# Mutations in a minibinder against Phytophthora capsici NLP effector protein 3

The starting design is a 67-residue minibinder, an N-terminal loop followed by two helices, sitting on a site formed mostly by loops of NLP effector protein 3 from Phytophthora capsici. None of these binders has been made or tested; all structures and binding effects are computed.

Target sequence: GTIDHNQVVPFAQPEATTISQKAAIKFKPQIHITNGCHPYPAVNEAGETSGGLKTSGAPSSSCKGSGWGSQVYGRSTWYNGKWAIMYSWYFPKDSPSTGLGHRHDWEHVVVWIDNPDVANPTILAASPSAHSGYSFYAPPSSDSVGGTSVKVNYESNWPINHALDMTSKSGETQDLIMWDQLTDEARAGLNSADFGDTFAPFTDDNFKTALGKAWPF

Starting binder: GSLKGQFKDPTDEDLPKNLARFEAWKRSLYDSGDISAEDQAKIDMFEQAYADYLEERARNERRGGRR

Predicted complex (target, then binder):
């Protein structure tokens, strides 16, 4: 079922125990918020999902951050010989101005690395989401990477709703929870949720299709 | 967000205001005679999203409205 957007309790970032989980923490992106909502948790441990917000107020109204904390969601796999780490953020609404836009927003970046099981994996590419498509950077510019973290910007350029792009601006990080670290209930909740005109890209029905579209090589 | 979602959560009082603001902005750009490729792309995307919204609304009205 759904609950109010500000009542969703996030998952604390667990200690990484697998190679894939360690790589996901190492390469966790920064996100800079130019305007609109800040990232919110989308699902709690019981599988309840966020009801989101109408676009009836200002673009950032009631979504400048949850008192419970923020979340980034991860899922990774080998894809055509590259290791793909998809990092996804949820926002309760996507509004360029009062009355425009839609409830819920999911945005993601796919970070492509060569091999998570070596001492210093290399970022081969980054593919931030933009309006049901992607921008492609193979490799991303050095200015858009801080250490091992790609930097993305969440921005609406009025009158058009939000997209991600790469940026040289530093951003914040959120607690990471990987798909395999979620509870069974949270995975079921995300797999079955109706987010309207947007969708969580890392669910079982969406993950491989999104990677195919995000493929930059 | 999806461009198809650009008009999915309107209020009846906000939609005319947003359309008027958009049209005024578009007119000011055309009157200037100096429209950037970026601004032209925004105009095209917004107008396509609005056309899609009107088509969907017309379809829903034929089916008896909200379901």

The backbone of binder Gly1 hydrogen-bonds to target Asp94, Asp105, Glu107, His131 and His162. Binder Gln6, Lys8 and Asp9 pair backbone to backbone with target Gly101, while Phe7 rests on target Leu100. From the helices, Asn18 bonds to target Ser97 and Thr98, and Arg21, Phe22, Trp25, Lys42, Met45 and Phe46 surround the target's hydrophobic Trp158, Pro159 and Ile160.

Each mutant is made from, and compared with, the best design so far, called the parent sequence.

## p.Lys8Asn + p.Trp25Ile + p.Glu38Trp

The mutant under evaluation is p.Lys8Asn + p.Trp25Ile + p.Glu38Trp, and it is predicted to bind far more loosely than the starting design. Asn8 hydrogen-bonds to target Asp197 but leaves His102, and Trp38 meets target Asn157. Ile25 loses target Pro159, as does Lys42, which also gives up its bond to target Trp158. Poorer coverage of that hydrophobic loop may be responsible, though no mutation is isolated.

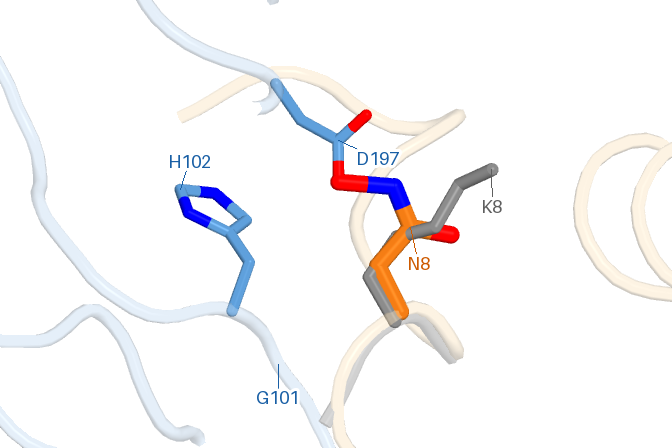
Binder p.Lys8Asn beside target Gly101, His102 and Asp197, with the old side chain gray, the new one orange and target residues blue. Only one of the repeated predictions is pictured each time, with dashes for its possible hydrogen bonds; the text goes by what most predictions agree on, which may be fewer bonds.

## p.Gln6Met

The binder is changed by p.Gln6Met, and a slight enhancement of predicted binding follows. Glutamine's hydrogen bonds to the backbone of target Pro159 and Asn161 disappear, but methionine keeps the packing against Ile160 and Asn161 and reaches Pro96. A flexible nonpolar chain seems to suit this spot. This mutant becomes the parent sequence.

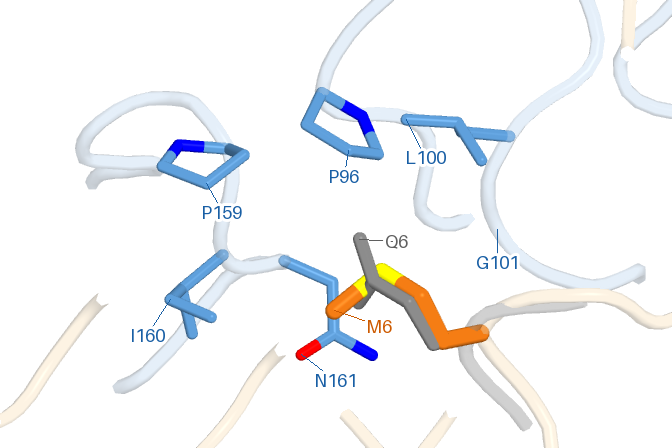
Binder p.Gln6Met among target Pro96, Pro159, Ile160 and Asn161.

## p.Gly1Tyr + p.Asn18Thr + p.Trp25Phe

Benchmarked against the parent sequence, p.Gly1Tyr + p.Asn18Thr + p.Trp25Phe ranks far lower for predicted binding. The mutant cannot be placed reliably on the target. Tyrosine may disrupt the N-terminal hydrogen bonds, but the residues that held target Ser97, Thr98, Trp158 and Pro159 change too, so the cause stays open.

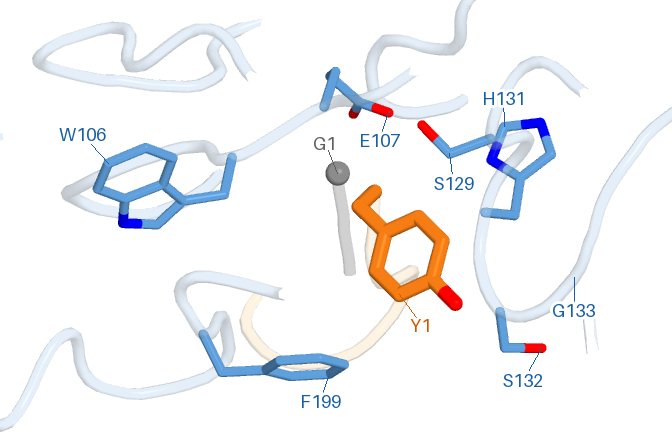
Binder p.Gly1Tyr with target Trp106, Glu107, His131 and Phe199.

## p.Ser2Asp

Following p.Ser2Asp, the modelled complex is far less stable. Ser2 lies against target His102 and Asp197 and bonds to the latter's backbone. A carboxylate here would plausibly repel Asp197, although the mutant's pose is too uncertain to confirm it.

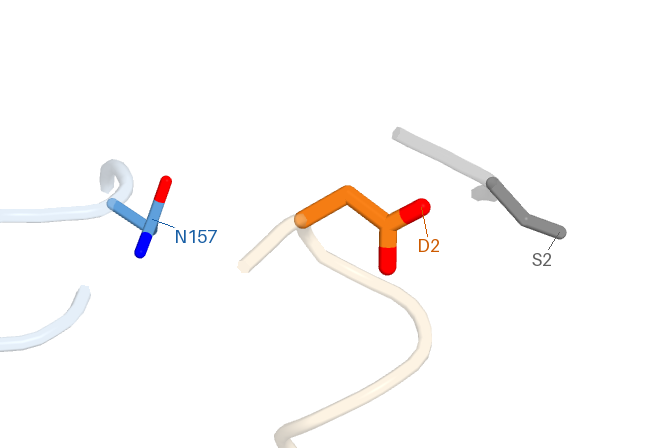
Binder p.Ser2Asp near target Asn157, with the old binder laid onto the new pose.

## p.Met6Phe

Here p.Met6Phe is evaluated, and the result is a far looser predicted binder than the parent sequence. No dependable binding arrangement emerges. A rigid ring may adapt less readily than methionine to the space between target Pro96, Ile160 and Asn161.

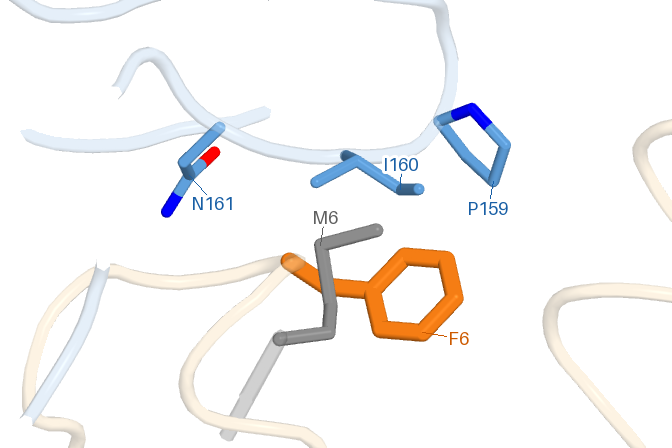
Binder p.Met6Phe with target Pro159, Ile160 and Asn161, the old binder superimposed on the new pose.

## p.Met6Phe + p.Lys8Gly + p.Glu38Lys

The binder receives p.Met6Phe + p.Lys8Gly + p.Glu38Lys, and the expected consequence is impaired binding. Phe6 does fit here, touching target Pro96, Leu100 and Ile160, so the ring is not simply excluded. Gly8 forfeits lysine's salt bridge to target Asp197 and its packing against His102, while residue 38 has no lasting contact before or after. Binder Gly1 also loses target Asp105.

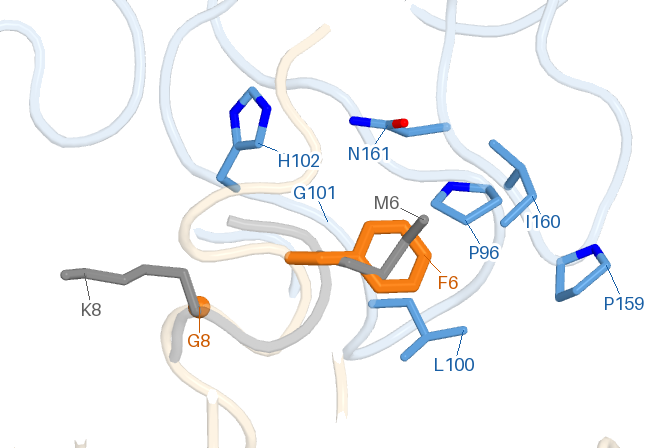
Binder p.Met6Phe + p.Lys8Gly with target Pro96, Leu100, His102 and Ile160.

## p.Leu3His + p.Met6Phe + p.Lys8Glu

Set against the parent sequence, p.Leu3His + p.Met6Phe + p.Lys8Glu ranks far lower for computed binding. His3 trades packing against target His131 for a hydrogen bond to Ser132, Phe6 misses target Pro96, and Glu8 bonds to the backbone of target Arg103 but sits near the like-charged Asp197. Binder Gly1 changes partners and loses target Asp94 and Asp105, which suggests a displaced N-terminus.

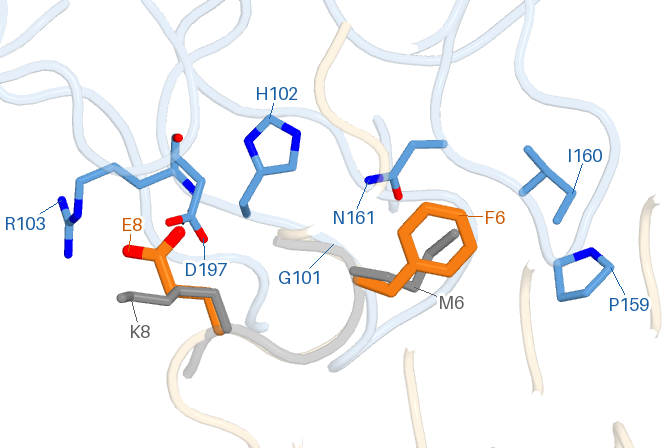
Binder p.Met6Phe + p.Lys8Glu with target Arg103, Ile160, Asn161 and Asp197.

## p.Phe7Ser

After p.Phe7Ser, the complex is predicted to be far less stable, with no trustworthy pose. Phe7 covers target Leu100, and a small polar serine probably cannot replace that hydrophobic packing.

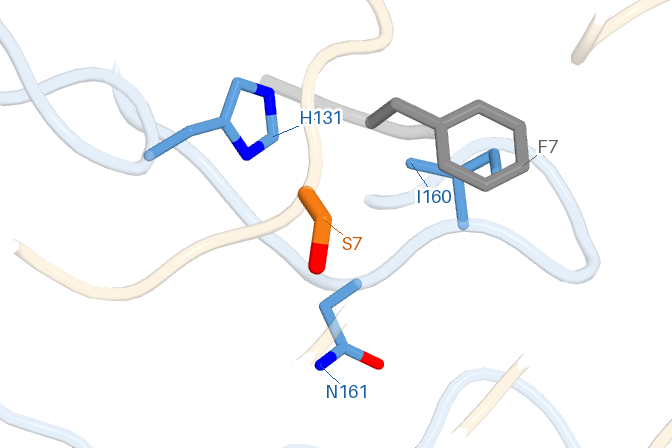
Binder p.Phe7Ser with target His131, Ile160 and Asn161, the old binder overlaid on the new pose.

## p.Leu3Phe + p.Gly5Glu + p.Met6Phe

The combination evaluated is p.Leu3Phe + p.Gly5Glu + p.Met6Phe, and it is expected to bind far more loosely than the parent sequence. Its placement is unresolved. Rings replace the side chains that meet target His131 and Pro96, and an acid replaces a glycine near target Asp197; any of these could unsettle the binder's loop.

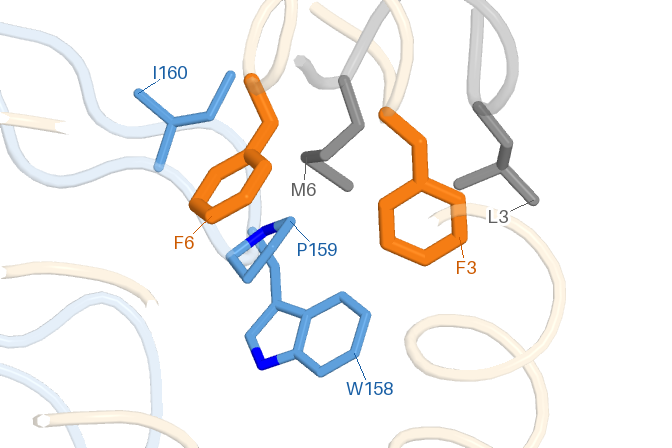
Binder p.Leu3Phe + p.Met6Phe with target Trp158, Pro159 and Ile160, the old binder laid onto the new pose.

## p.Lys8Glu + p.Pro10Ile + p.Lys42Arg

The binder is changed by p.Lys8Glu + p.Pro10Ile + p.Lys42Arg, and enhanced binding is predicted. Ile10 settles against target Gly99, which proline only grazed. Arg42 leaves target Pro159 but keeps the bond to the Trp158 backbone and adds one to Asn157. Glu8 gains a bond to the backbone of target Arg103, losing the one to Gly101 and replacing the Asp197 salt bridge with a like-charge approach. The gains apparently outweigh the costs, though no single mutation can be credited. All three enter the parent sequence.

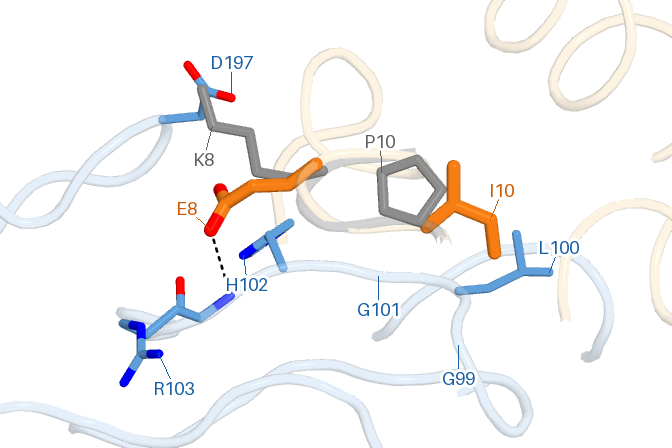
Binder p.Lys8Glu + p.Pro10Ile with target Gly99, His102, Arg103 and Asp197.

## p.Tyr53Phe

Benchmarked against the parent sequence, p.Tyr53Phe ranks about equally for predicted binding. Neither ring at this second-helix position engages the target steadily, so the hydroxyl seems dispensable. Tyr53 stays.

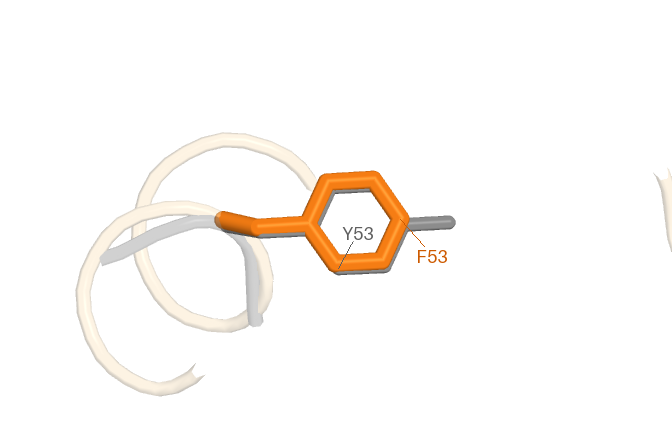
Binder p.Tyr53Phe, with no target residue close enough to draw.

## p.Phe46Trp

Following p.Phe46Trp, the modelled complex is about as stable as before. The larger ring keeps target Pro159 and exchanges Leu100 for Ile160, apparently an even trade of hydrophobic contacts. Phe46 is retained.

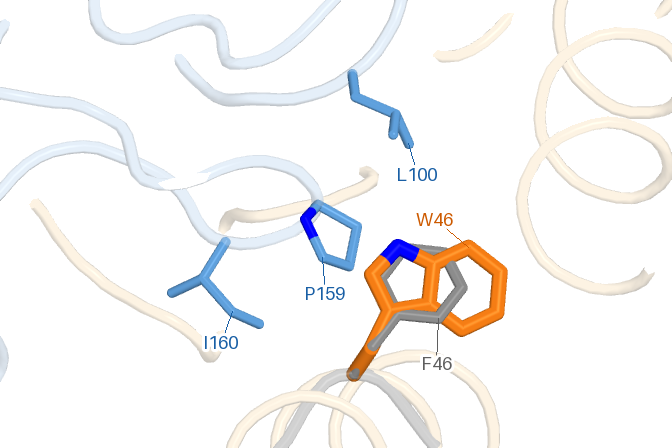
Binder p.Phe46Trp with target Leu100, Pro159 and Ile160.

## p.Gly5Lys + p.Met6Asn + p.Glu8Thr

Under evaluation is p.Gly5Lys + p.Met6Asn + p.Glu8Thr, a far looser predicted binder than the parent sequence. Lys5 forms a salt bridge with target Asp197, and Thr8 hydrogen-bonds to it, but binder Ser2 and Lys4 lose their packing there. Asn6 replaces methionine's packing with bonds to the backbone of target Pro159 and Asn161. The new polar contacts do not appear to repay the lost packing.

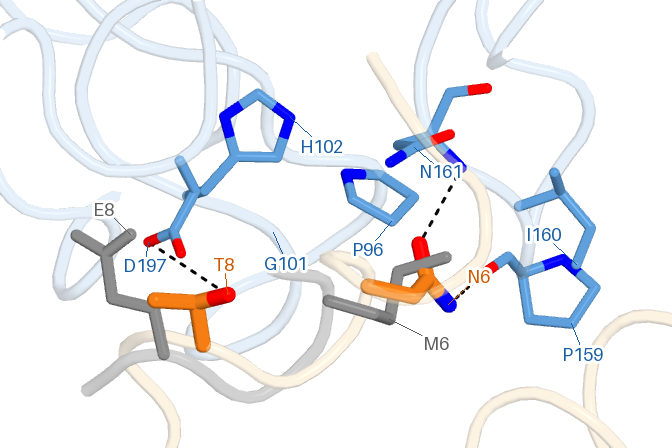
Binder p.Met6Asn + p.Glu8Thr with target Pro96, Pro159, Asn161 and Asp197.

## p.Gly1Thr + p.Glu8Ala + p.Met45Leu

The binder takes on p.Gly1Thr + p.Glu8Ala + p.Met45Leu, and computed binding is impaired. Thr1 lies against target Glu107 and His131 but lacks glycine's hydrogen bonds to Asp94, Asp105, Glu107 and His162. Ala8 loses target Arg103, and Leu45 scarcely reaches target Ile160. The broken N-terminal network is a likely contributor, though it is not tested alone.

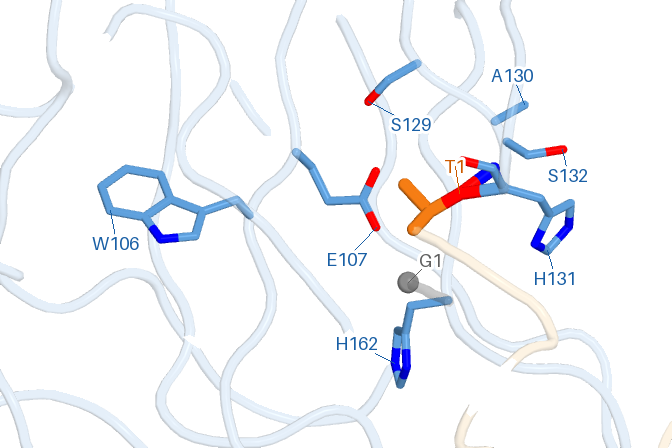
Binder p.Gly1Thr with target Glu107, His131, Ser132 and His162.

## p.Ile10Met + p.Ser28Glu + p.Arg42Lys

Compared with the parent sequence, p.Ile10Met + p.Ser28Glu + p.Arg42Lys ranks lower for predicted binding. Met10 keeps target Gly99 and adds Leu100, and residue 28 remains off the interface. Lys42 regains target Pro159 but loses Asn157, while binder Gly1 and Leu3 lose target Asp105 and His131, respectively. This fits a useful role for Arg42 without proving one.

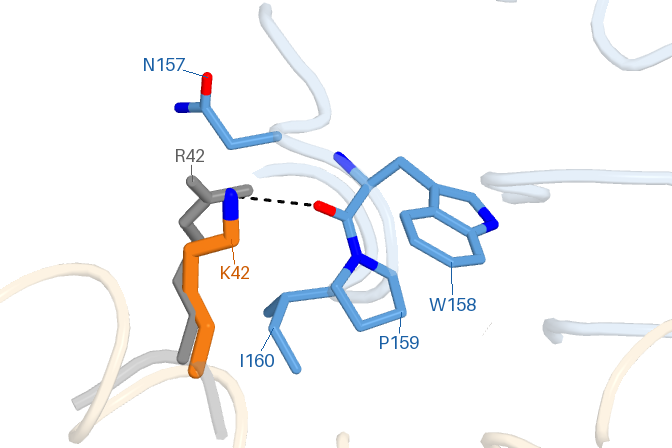
Binder p.Arg42Lys with target Asn157, Trp158, Pro159 and Ile160.

## p.Phe46Val

After p.Phe46Val, the computed complex is far less stable. Valine touches target Pro159 but cannot span to Leu100, and the effect spreads: binder Met6 loses target Pro96 and Gly1 loses target Asp105. Since tryptophan is tolerated without touching Leu100, side-chain bulk probably matters more than that particular contact.

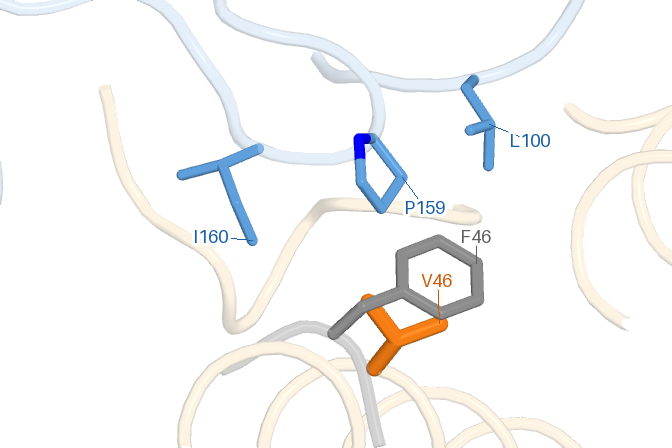
Binder p.Phe46Val with target Leu100, Pro159 and Ile160.

## p.Ser2Thr + p.Met6Phe + p.Trp25Ala

The mutant assessed is p.Ser2Thr + p.Met6Phe + p.Trp25Ala, and it is predicted to bind far more loosely than the parent sequence. Its contacts cannot be read with confidence. Alanine removes the ring covering target Trp158 and Pro159, threonine adds a branch where serine met target His102, and Phe6 was already unfavorable alone.

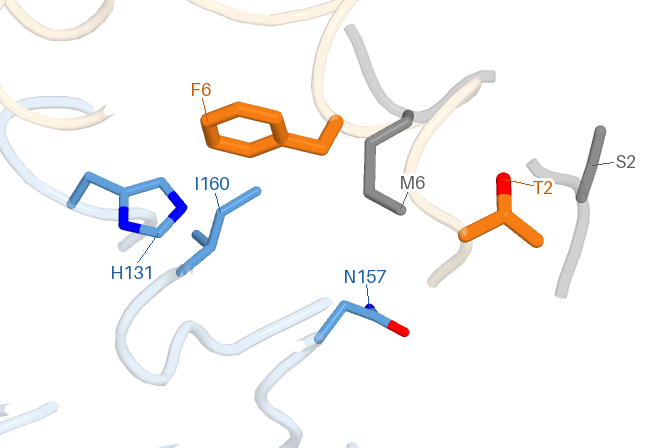
Binder p.Ser2Thr + p.Met6Phe with target His131, Asn157 and Ile160, the old binder superimposed on the new pose.

## p.Gly5Glu

The binder is altered by p.Gly5Glu, and weaker predicted binding follows. Where glycine only brushes the surface, glutamate touches target His102, Asp197 and Thr198 and bonds to the backbone of the latter two. However, it brings negative charge close to Asp197, and binder Ser2 and Lys4 lose their packing against that residue. Repulsion, or the loss of glycine's flexibility, may outweigh the added contacts.

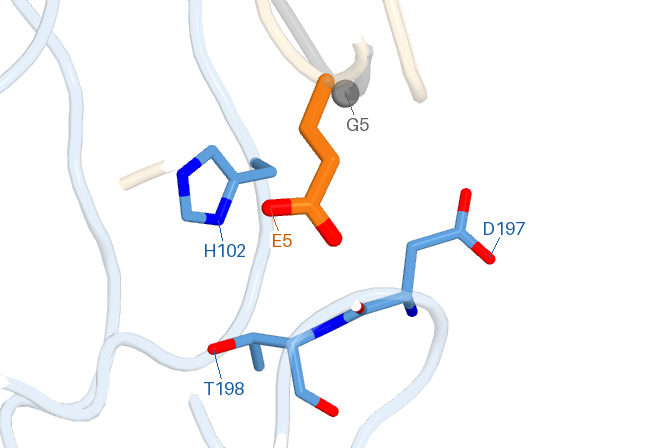
Binder p.Gly5Glu with target His102, Asp197 and Thr198.

## p.Pro16Ala + p.Lys17Ala + p.Arg63Thr

Benchmarked against the parent sequence, p.Pro16Ala + p.Lys17Ala + p.Arg63Thr ranks slightly higher for predicted binding. None of these positions holds a steady target contact before or after, so contacts do not explain the gain. The alanines might stabilize the first helix. All three mutations are kept.

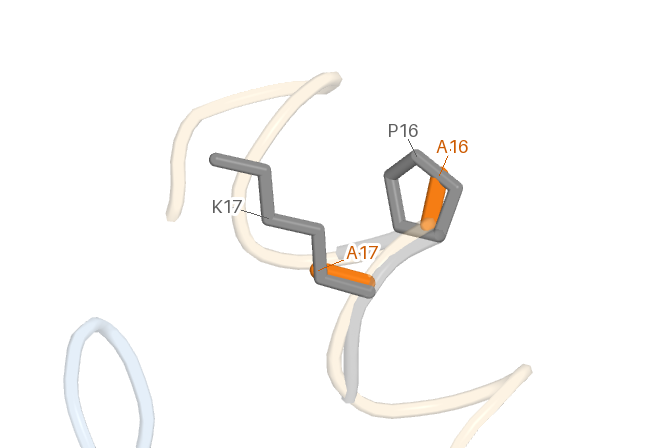
Binder p.Pro16Ala + p.Lys17Ala, with no target residue near enough to draw.

## The best design and what the target wants

The best design carries p.Gln6Met + p.Lys8Glu + p.Pro10Ile + p.Pro16Ala + p.Lys17Ala + p.Lys42Arg + p.Arg63Thr. It is predicted to bind far better than the starting design, through a confidently modelled interface.

Final binder: GSLKGMFEDITDEDLAANLARFEAWKRSLYDSGDISAEDQARIDMFEQAYADYLEERARNERTGGRR

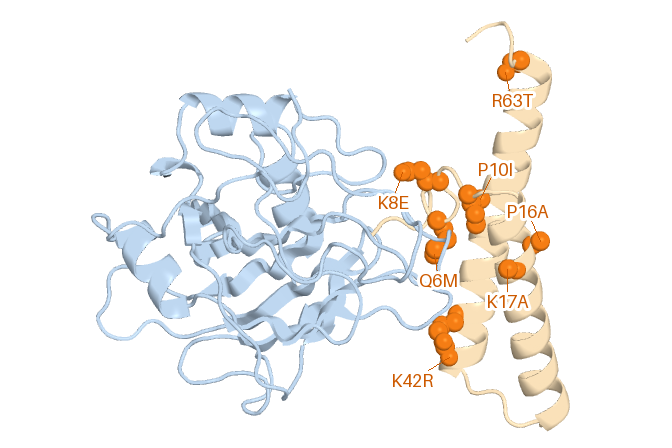
The whole final complex, with the target pale blue, the binder pale orange and side chains that differ from the start as orange spheres.

The predictions favor an N-terminal Gly1 whose backbone reaches target Asp94, Asp105 and Glu107, plausibly because its free amino group complements those acids. Behind it, they favor a small, uncharged Ser2 and Gly5, a flexible nonpolar Met6 between target Pro96 and Ile160, and a hydrophobic Phe7 over target Leu100.

On the helices, the preferred design keeps a polar Asn18 at target Ser97 and wraps target Trp158 to Ile160 in large side chains, including Trp25, Met45 and an aromatic residue 46, where phenylalanine and tryptophan fare alike. Glu8, Ile10 and Arg42 are favored as a set, as are, slightly, Ala16, Ala17 and Thr63.

Single mutants argue against acids at binder positions 2 and 5, phenylalanine at 6, serine at 7 and valine at 46. Replacing Gly1 or shrinking Trp25 also looks unfavorable, though only combined mutants test this. Charge near target Asp197 needs judging position by position, since Glu8 is accommodated there. Overall, the predictions favor added contacts that leave the N-terminal hydrogen bonds and the existing packing intact.